The surface this nanobody covers on bacterial malonyl-(acyl-carrier protein) O-methyltransferase is made mostly of helices and loops, with aromatic and aliphatic side chains lying among charged ones. All structures and binding changes described here are computed, not measured.

Target sequence: MAAERIFDDWPDRYDRWFETPIGRLVRAFEGELVLEMLAPRPGERILDVGCGTGIFTADILARGASVVGLDISLPMLRRAQRRAGTAPFAAVAGDMARLPMADSSFDRVASITAIEFFRDGAAAVAELFRVARPGAVIVVASLNRLSPWAERRKAQGQSGEKPIFRDAVFRSPAELLACAPVPGEARTAIHFLKDEDPERAGALEAQGRAERRETGAFVAVRWVKP

Starting nanobody: EVQLVESGGGLVQAGGSLRLSCAASGFTISGLILTWYRQAPGKEREWVAAIIRGGRLLYADSVKGRFTISRDNSKNTVYLQMNSLKPEDTAVYYCNVLVLKGQYEEEDYWGQGTQVTVSS

The predicted pose of the binder on its target:
């Protein structure tokens, strides 16, 4: 008869990859691209949809914005809250398919690596647009279907080995842009392979960005709500 | 320490039912990707039912309509209700938790398995 409280440490294990040499670089380069496209300003109220453990939330908070972070997973939100510390962060449990937020209530909206799990990308993006104020920047980012990094995930789904990846939808930059009815801008990051020498990854990244490659593992798109 | 313990397997007559349990300890299962797999002798391990993001349920075609996966967060336990069992369902059944590590990596946690034998 033991009434021991179950401790929740799996979100910390989720974050451990970002502490590896390649993972640190991926985190840094993805964060850079997200911040460049989202362009948070001090005092803004920003929605992070699918915020997970708050990796990108922390980047947004560091720019002086307040963040509402939405995720379906309570353990992820608890980790995000710990990461945010005393910064102006509020956690909300909810579903991207139907956001529990009022129309036109956020200065900017971001959704990073969540849309892969929604078959109707247009409906998911429509919810992001609904909650954004007119003139707001909306950024969506995901694993890029055109990248070598996506091939492993697709194979896992096709073989039936991992049912979550059978259910996922991997989109190219053009397909992600097409999820909204207004023109947008797409950029990619992570122009090196997962097993790349960390000392060479920075130069490869700079080259891929200079060449405007659309095959980077991380695709981010930006729209402005009319 | 993460542990997954399956129970509820056994010998059952064709057409019968069993309910498998997978008790998790060392972490909460809320929000995790939960999958039941099975492996029959001489065959590859195959998934049969999963709870994925958003609480969405997936079933393999071979068990759809007969098996039901569920979760009881208050007991930190995942279940597999197996009805209308067939001899072809005979296998070791494994509980699996998938933890994504960033966007590009994952880690599996497995139980030891519980034997289900369906007699004809």
């Amino acid at each position: 008869m033991a009434a021991e409280r179950i401790f929740d440490d799996w979100p910390d294990r989720y974050d451990r990859w970002f502490e590896t040499p390649i993972g640190r670089l991926v985190r840094a380069f993805e964060g850079e691209l997200v911040l460049e496209m989202l362009a948070p300003r001090p005092g803004e109220r920003i929605l992070d949809v699918g915020c997970g453990t708050g990796i990108f939330t922390a980047d947004i908070l560091a720019r002086g914005a307040s963040v509402v972070g939405l995720d379906i997973s309570l353990p992820m939100l608890r980790r995000a809250q710990r990461r945010a510390g005393t910064a102006p962060f509020a956690a909300v449990a909810g579903d991207m398919a139907r956001l529990p937020m009022a129309d036109s209530s956020f200065d900017r909206v971001a959704s990073i690596t969540a849309i892969e799990f929604f078959r109707d990308g247009a409906a998911a993006v429509a919810e992001l647009f609904r909650v954004a104020r007119p003139g707001a920047v909306i950024v969506v980012a995901s694993l890029n279907r055109l990248s070598p990094w996506a091939e492993r995930r697709k194979a896992q789904g096709q073989s039936g080995e991992k049912p979550i990846f059978r259910d996922a939808v991997f989109r190219s930059p053009a397909e992600l842009l097409a999820c909204a009815p207004v023109p947008g801008e797409a950029r990619t990051a992570i122009h090196f392979l997962k097993d790349e020498d960390p000392e060479r990854a920075g130069a490869l990244e700079a080259q891929g960005r200079a060449e405007r490659r659309e095959t980077g593992a991380f695709v981010a798109v930006r729209w402005v709500k009319p | 320490e993460v542990q997954l313990v399956e129970s509820g397997g056994g010998l059952v007559q064709a057409g019968g039912s069993l309910r498998l349990s997978c008790a998790a300890s060392g972490f909460t299962i809320s929000g995790l990707i939960l999958t039941w797999y099975r492996q029959a002798p001489g065959k590859e391990r195959e998934w049969v039912a999963a709870i994925i993001r958003g609480g969405r349920l997936l079933y393999a075609d071979s068990v759809k309509g007969r098996f039901t996966i569920s979760r009881d967060n208050s007991k930190n336990t995942v279940y597999l209700q197996m009805n209308s069992l067939k001899p072809e369902d005979t296998a070791v059944y494994y509980c699996n938790v998938l933890v994504l590590k960033g966007q590009y990596e994952e880690e599996d946690y497995w139980g030891q398995g519980t034997q289900v034998t369906v007699s004809s």

Numbering runs sequentially along each chain and follows no antibody scheme. At the start, CDR1 lies against target W10 and P75, CDR2 and nearby framework residues cover target G160 to D167, and CDR3 reaches target W17, E30, R152, R153 and K194. Each step makes substitutions in the current lead, the best nanobody so far.

Step 1 is I52L/G54F/R56K/Q103Y. Beforehand, I52 contacts target I164 and D167, G54 grazes target I72, R56 pairs with target D167, and Q103 rests on target T113. The modelled interaction gets stronger, and all four substitutions are kept. L52 and K56 retain the old partners, while F54 meets target I72, A114, F117 and F118. Y103 adds target F18 and a hydrogen bond to target E30. The two new rings probably fill underused space, though neither is tested alone here.

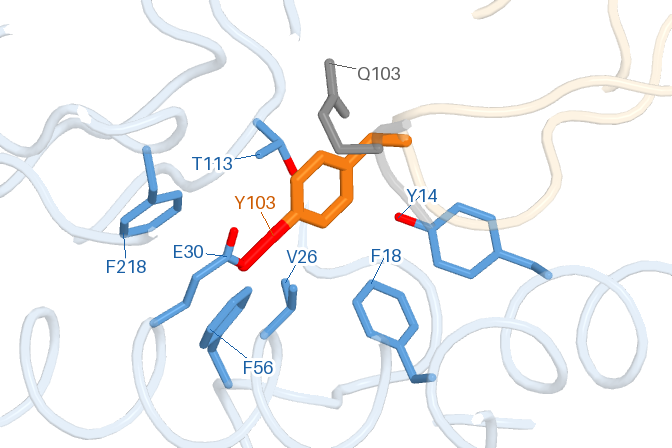
Q103Y near target F18, E30 and T113, with the old side chain gray, the new one orange and target residues blue. Dashes in these pictures mark polar contacts in a single prediction; the description keeps to bonds found in a majority of the models.

Step 2, G55S, replaces a CDR2 glycine that only brushes target I72. It is predicted to be advantageous and joins the current lead. S55 has no consistent target partner, so its own contacts do not explain the gain. Binder R53 and E105 regain packing against target F117 and K194, respectively, which may reflect an effect on loop shape.

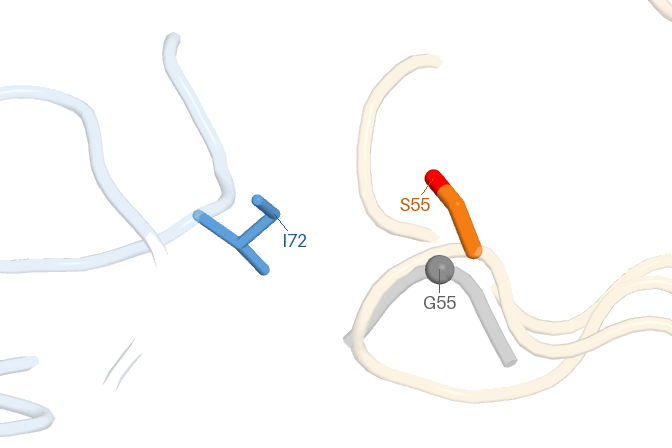
G55S beside target I72.

Step 3 tries Y104E in CDR3. The tyrosine sits against target W17, F18 and V26 and hydrogen-bonds to target E30. The modelled interaction gets weaker, so Y104 stays. Glutamate reaches much the same hydrophobic wall but loses that hydrogen bond. A negative charge among nonpolar residues, next to another carboxylate, is the likely cost.

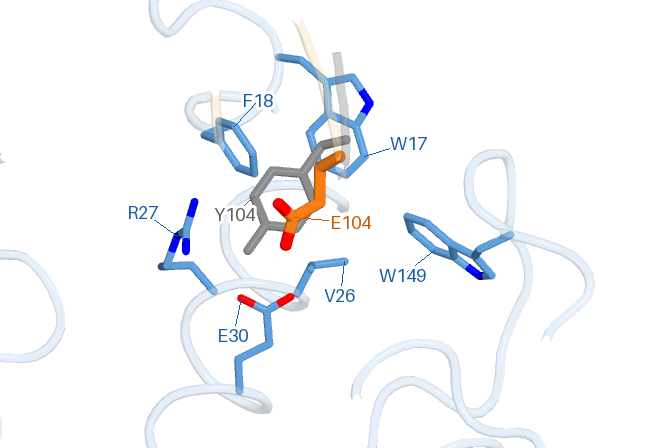
Y104E among target W17, F18, V26 and E30.

Step 4 combines T28L/L52Q/Y104K/Y109D. T28 hydrogen-bonds to target D9 and W10, L52 contacts target P163, I164 and D167, Y104 lies by target W17 and E30, and Y109 skims target R13. The set is predicted to be severely damaging and is dropped. No reliable placement of the nanobody emerges, so there are no new contacts to interpret and no single substitution can be blamed.

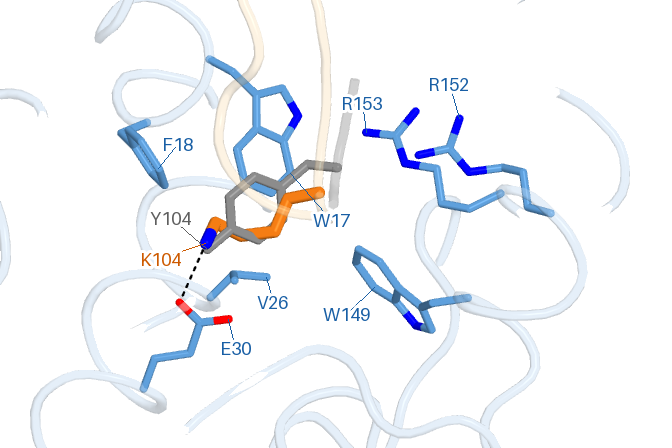
Y104K with target W17, F18, E30 and W149.

In step 5, S30Y/F54Y/Y103M/E105S changes all three CDRs. S30 touches target P75, and F54 target I72, F117 and F118. Y103 hydrogen-bonds to target E30, and E105 forms a salt bridge with target K194. The modelled interaction becomes much weaker, leaving the current lead unchanged. Y30 meets target L74, and Y54 trades target F117 for D95. M103 shifts toward target E116 and F117, while S105 keeps only target W17. Losing two polar anchors in CDR3 plausibly contributes.

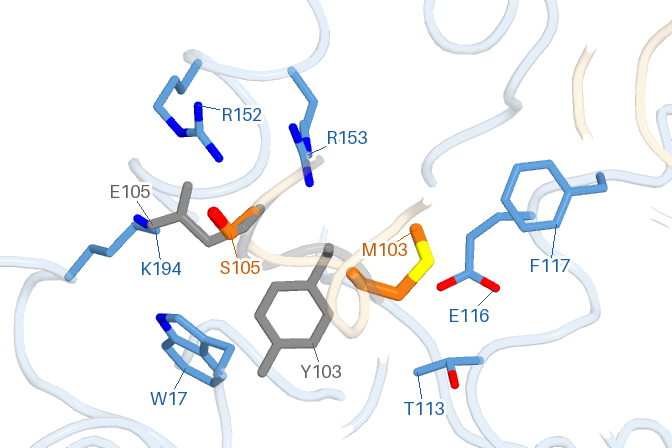
Y103M/E105S with target W17, T113, F117 and K194.

Step 6 makes L52V/R53P/G102L/E105L. L52 spans target P163, I164 and D167, R53 touches target F117, G102 has a backbone hydrogen bond to target R153, and E105 pairs with target K194. Predicted to be highly damaging, the combination is discarded. V52 retains just target I164, and P53 contacts target F117 and I164. L102 reaches target T113 and L143, while L105 leaves target K194 for Y14. Binder Y103 loses target T113, suggesting that bulk at 102 displaces its neighbour, on top of the lost salt bridge.

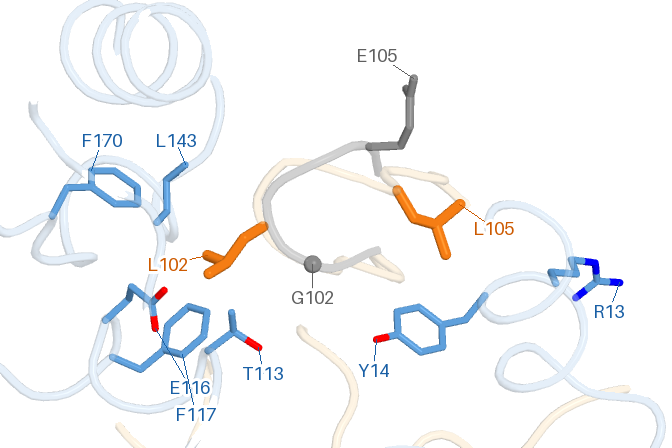
G102L/E105L near target Y14, T113, F117 and L143.

Step 7 is K56R/G102W/Y103R/Y104M. K56 pairs with target D167, G102 bonds through its backbone to target R153, and both tyrosines hydrogen-bond to target E30. The modelled interaction weakens sharply, and nothing is kept. R56 preserves its salt bridge, and R103 forms one with target E30. However, W102 takes over target W17 and F18, and M104 moves to target F117, F165 and F170. The new charge pair apparently cannot compensate for the rearranged loop.

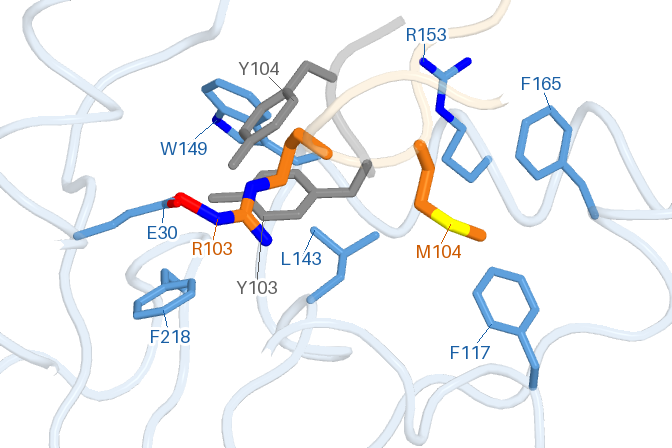
Y103R/Y104M with target E30, F117, W149 and F165.

Step 8, L58H, alters a CDR2 leucine resting on target P163. This is predicted to be strongly damaging, and leucine remains. H58 hydrogen-bonds to target D167, but binder L52 and K56 both stop packing against that aspartate. The new bond seems a poor exchange for a nonpolar contact and the fit of two neighbours.

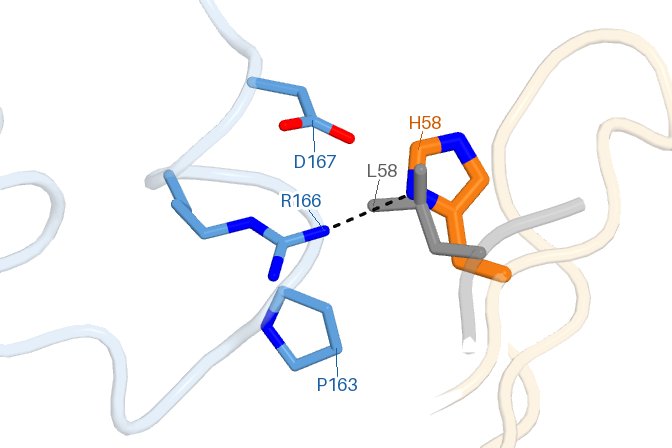
L58H beside target P163, R166 and D167.

Step 9 introduces F54N/K56Y/E106A/D108I. F54 covers target I72, F117 and F118. The others make salt bridges: K56 with target D167, E106 with target R152 and R153, and D108 with target K162. A far weaker modelled interaction rules the set out. The nanobody docks differently, with N54 at target A126 and E127, Y56 at target R130 and K225, and no stable partners for A106 or I108. Removing a hydrophobic anchor and several charge pairs together probably undermines the original placement.

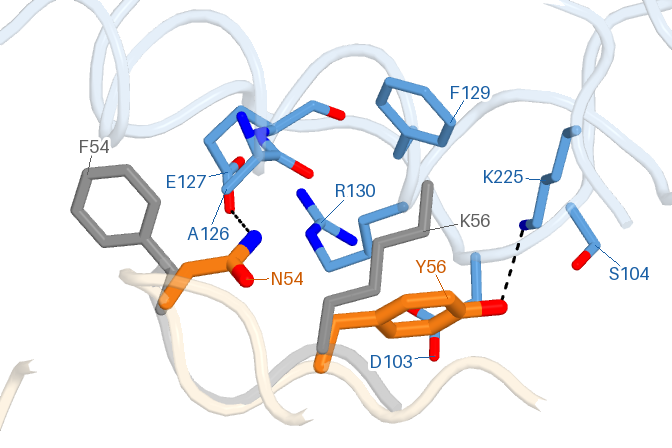
F54N/K56Y near target A126, E127, R130 and K225, with the old binder laid onto the new pose.

Step 10 tests T35V/R53D/L58T/Y103I. T35 and L58 touch target P163, R53 touches target F117, and Y103 bonds to target E30 beside W149 and A217. The modelled interaction gets weaker, and the current lead stands. V35 keeps its contact, D53 hardly reaches the target, and T58 hydrogen-bonds to target R166. I103, like methionine earlier, gives up target E30 and lies toward E116 and F117, one plausible cost among several.

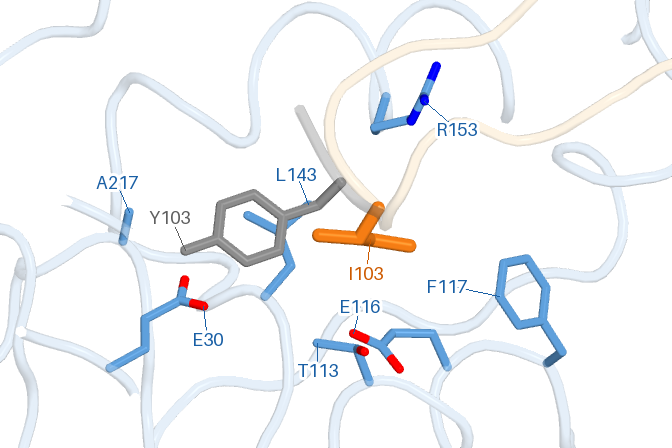
Y103I with target E30, T113, E116 and F117.

Step 11 brings in G31S/F54I/G102Q/Y104F. G31 grazes target S73, F54 contacts target I72, F117 and F118, G102 bonds to target R153, and Y104 engages target W17, F18 and E30. The substitutions are predicted to be very damaging and are not retained. S31 gains a hydrogen bond to target S73, while I54 loses target F117. Q102 takes the tyrosine's partners, and F104 relocates toward target F117 and F165. This echoes step 7, but both steps change 102 and 104 together, so added bulk and the missing hydroxyl cannot be separated.

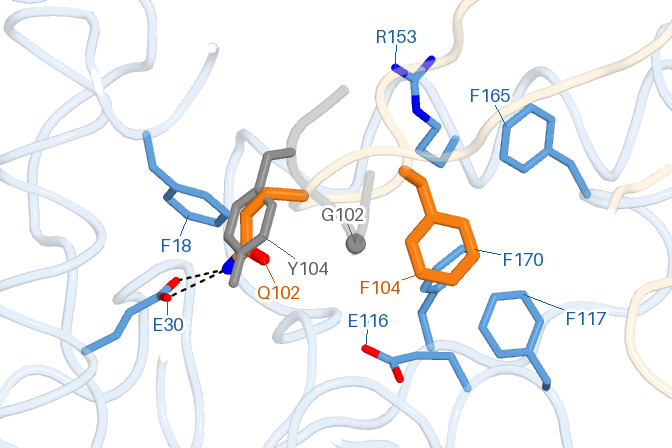
G102Q/Y104F near target F18, E30, F117 and F165, with the old binder laid onto the new pose.

Step 12 is E105V. The glutamate lies against target W17, pairs with target K194 and makes a backbone hydrogen bond to target R153. The modelled interaction gets much weaker, so E105 stays. Valine holds only target W17, and binder G102 also loses its bond to target R153. This lone substitution suggests that the charge pair helps seat CDR3, consistent with steps 5 and 6.

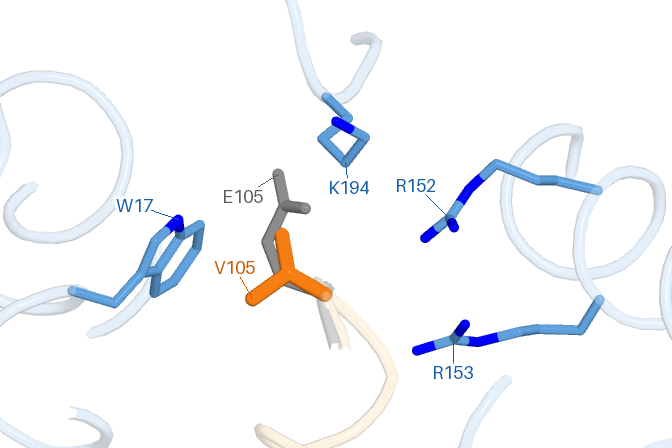
E105V with target W17, R153 and K194.

Step 13 applies F54S/K56R, where F54 covers target I72, F117 and F118 and K56 pairs with target D167. The change is predicted to be damaging and is set aside. R56 maintains the salt bridge, but S54 merely brushes target I72, and binder R53 loses target F117. The missing ring is the likelier cause.

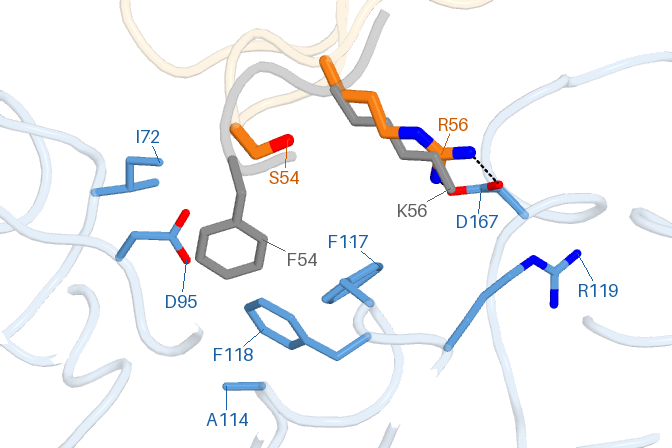
F54S/K56R near target I72, F117, F118 and D167.

Step 14, R53F/K101F, replaces two basic residues: R53 against target F117, and K101 against target Y14. The modelled interaction gets stronger, and this design becomes the current lead. Both rings keep those partners, with F53 adding target I164 and F101 adding target R13. Phenylalanine probably suits these aromatic neighbours better than a flexible charged chain does, although the individual contributions are unresolved.

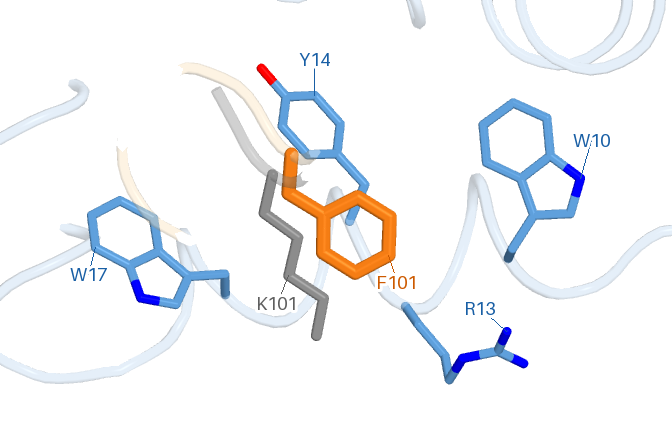
K101F beside target W10, R13, Y14 and W17.

Step 15 makes T28S/F53P/Y103L/E106D. T28 hydrogen-bonds to target D8, F53 contacts target F117 and I164, Y103 bonds to target E30, and E106 engages target R152, R153 and Q156. The modelled interaction gets weaker, and the substitutions are dropped. S28 bonds through its backbone to target W10, P53 loses target F117, and L103 loses target E30. The shorter D106 pairs with target R153 and K162. Reduced aromatic packing and shorter reach may both matter.

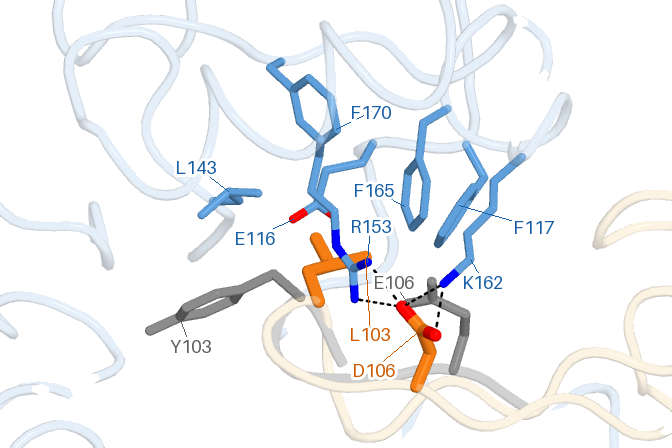
Y103L/E106D with target F117, L143, R153 and K162.

The best design overall comes from step 14 and carries I52L/R53F/G54F/G55S/R56K/K101F/Q103Y. Its modelled interaction is much stronger than the starting nanobody's, and its interface is predicted with confidence.

Final nanobody: EVQLVESGGGLVQAGGSLRLSCAASGFTISGLILTWYRQAPGKEREWVAAILFFSKLLYADSVKGRFTISRDNSKNTVYLQMNSLKPEDTAVYYCNVLVLFGYYEEEDYWGQGTQVTVSS

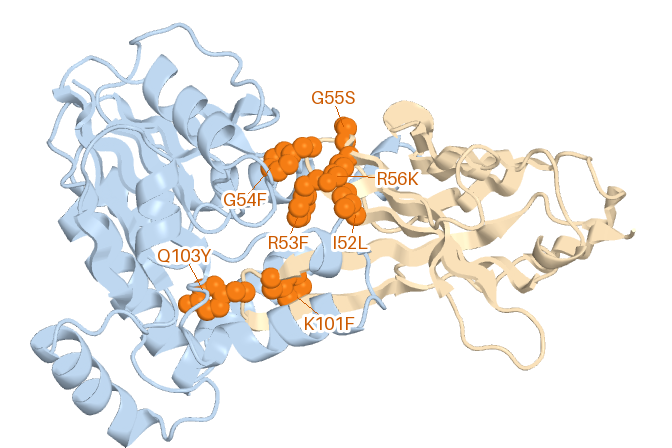
The final complex, with the target pale blue, the binder pale orange and side chains that differ from the start as orange spheres.

Against this target, the predictions favor a CDR3 with tyrosines at 103 and 104, whose rings fill hydrophobic space while both hydrogen-bond to target E30. Acidic residues should follow: E105 for target K194 and, on less direct evidence, E106 for target R152 and R153 and D108 for target K162. They also favor phenylalanines at 53 and 54 around target F117 and at 101 by target Y14, though these arrive only in combinations. Serine at 55, leucine at 58 and a basic residue at 56 facing target D167 complete the preferred CDR2. The clearest things to avoid are an acid at 104, loss of the acid at 105 and histidine at 58. Combined substitutions also argue against enlarging G102 or removing the rings at 54 and 103.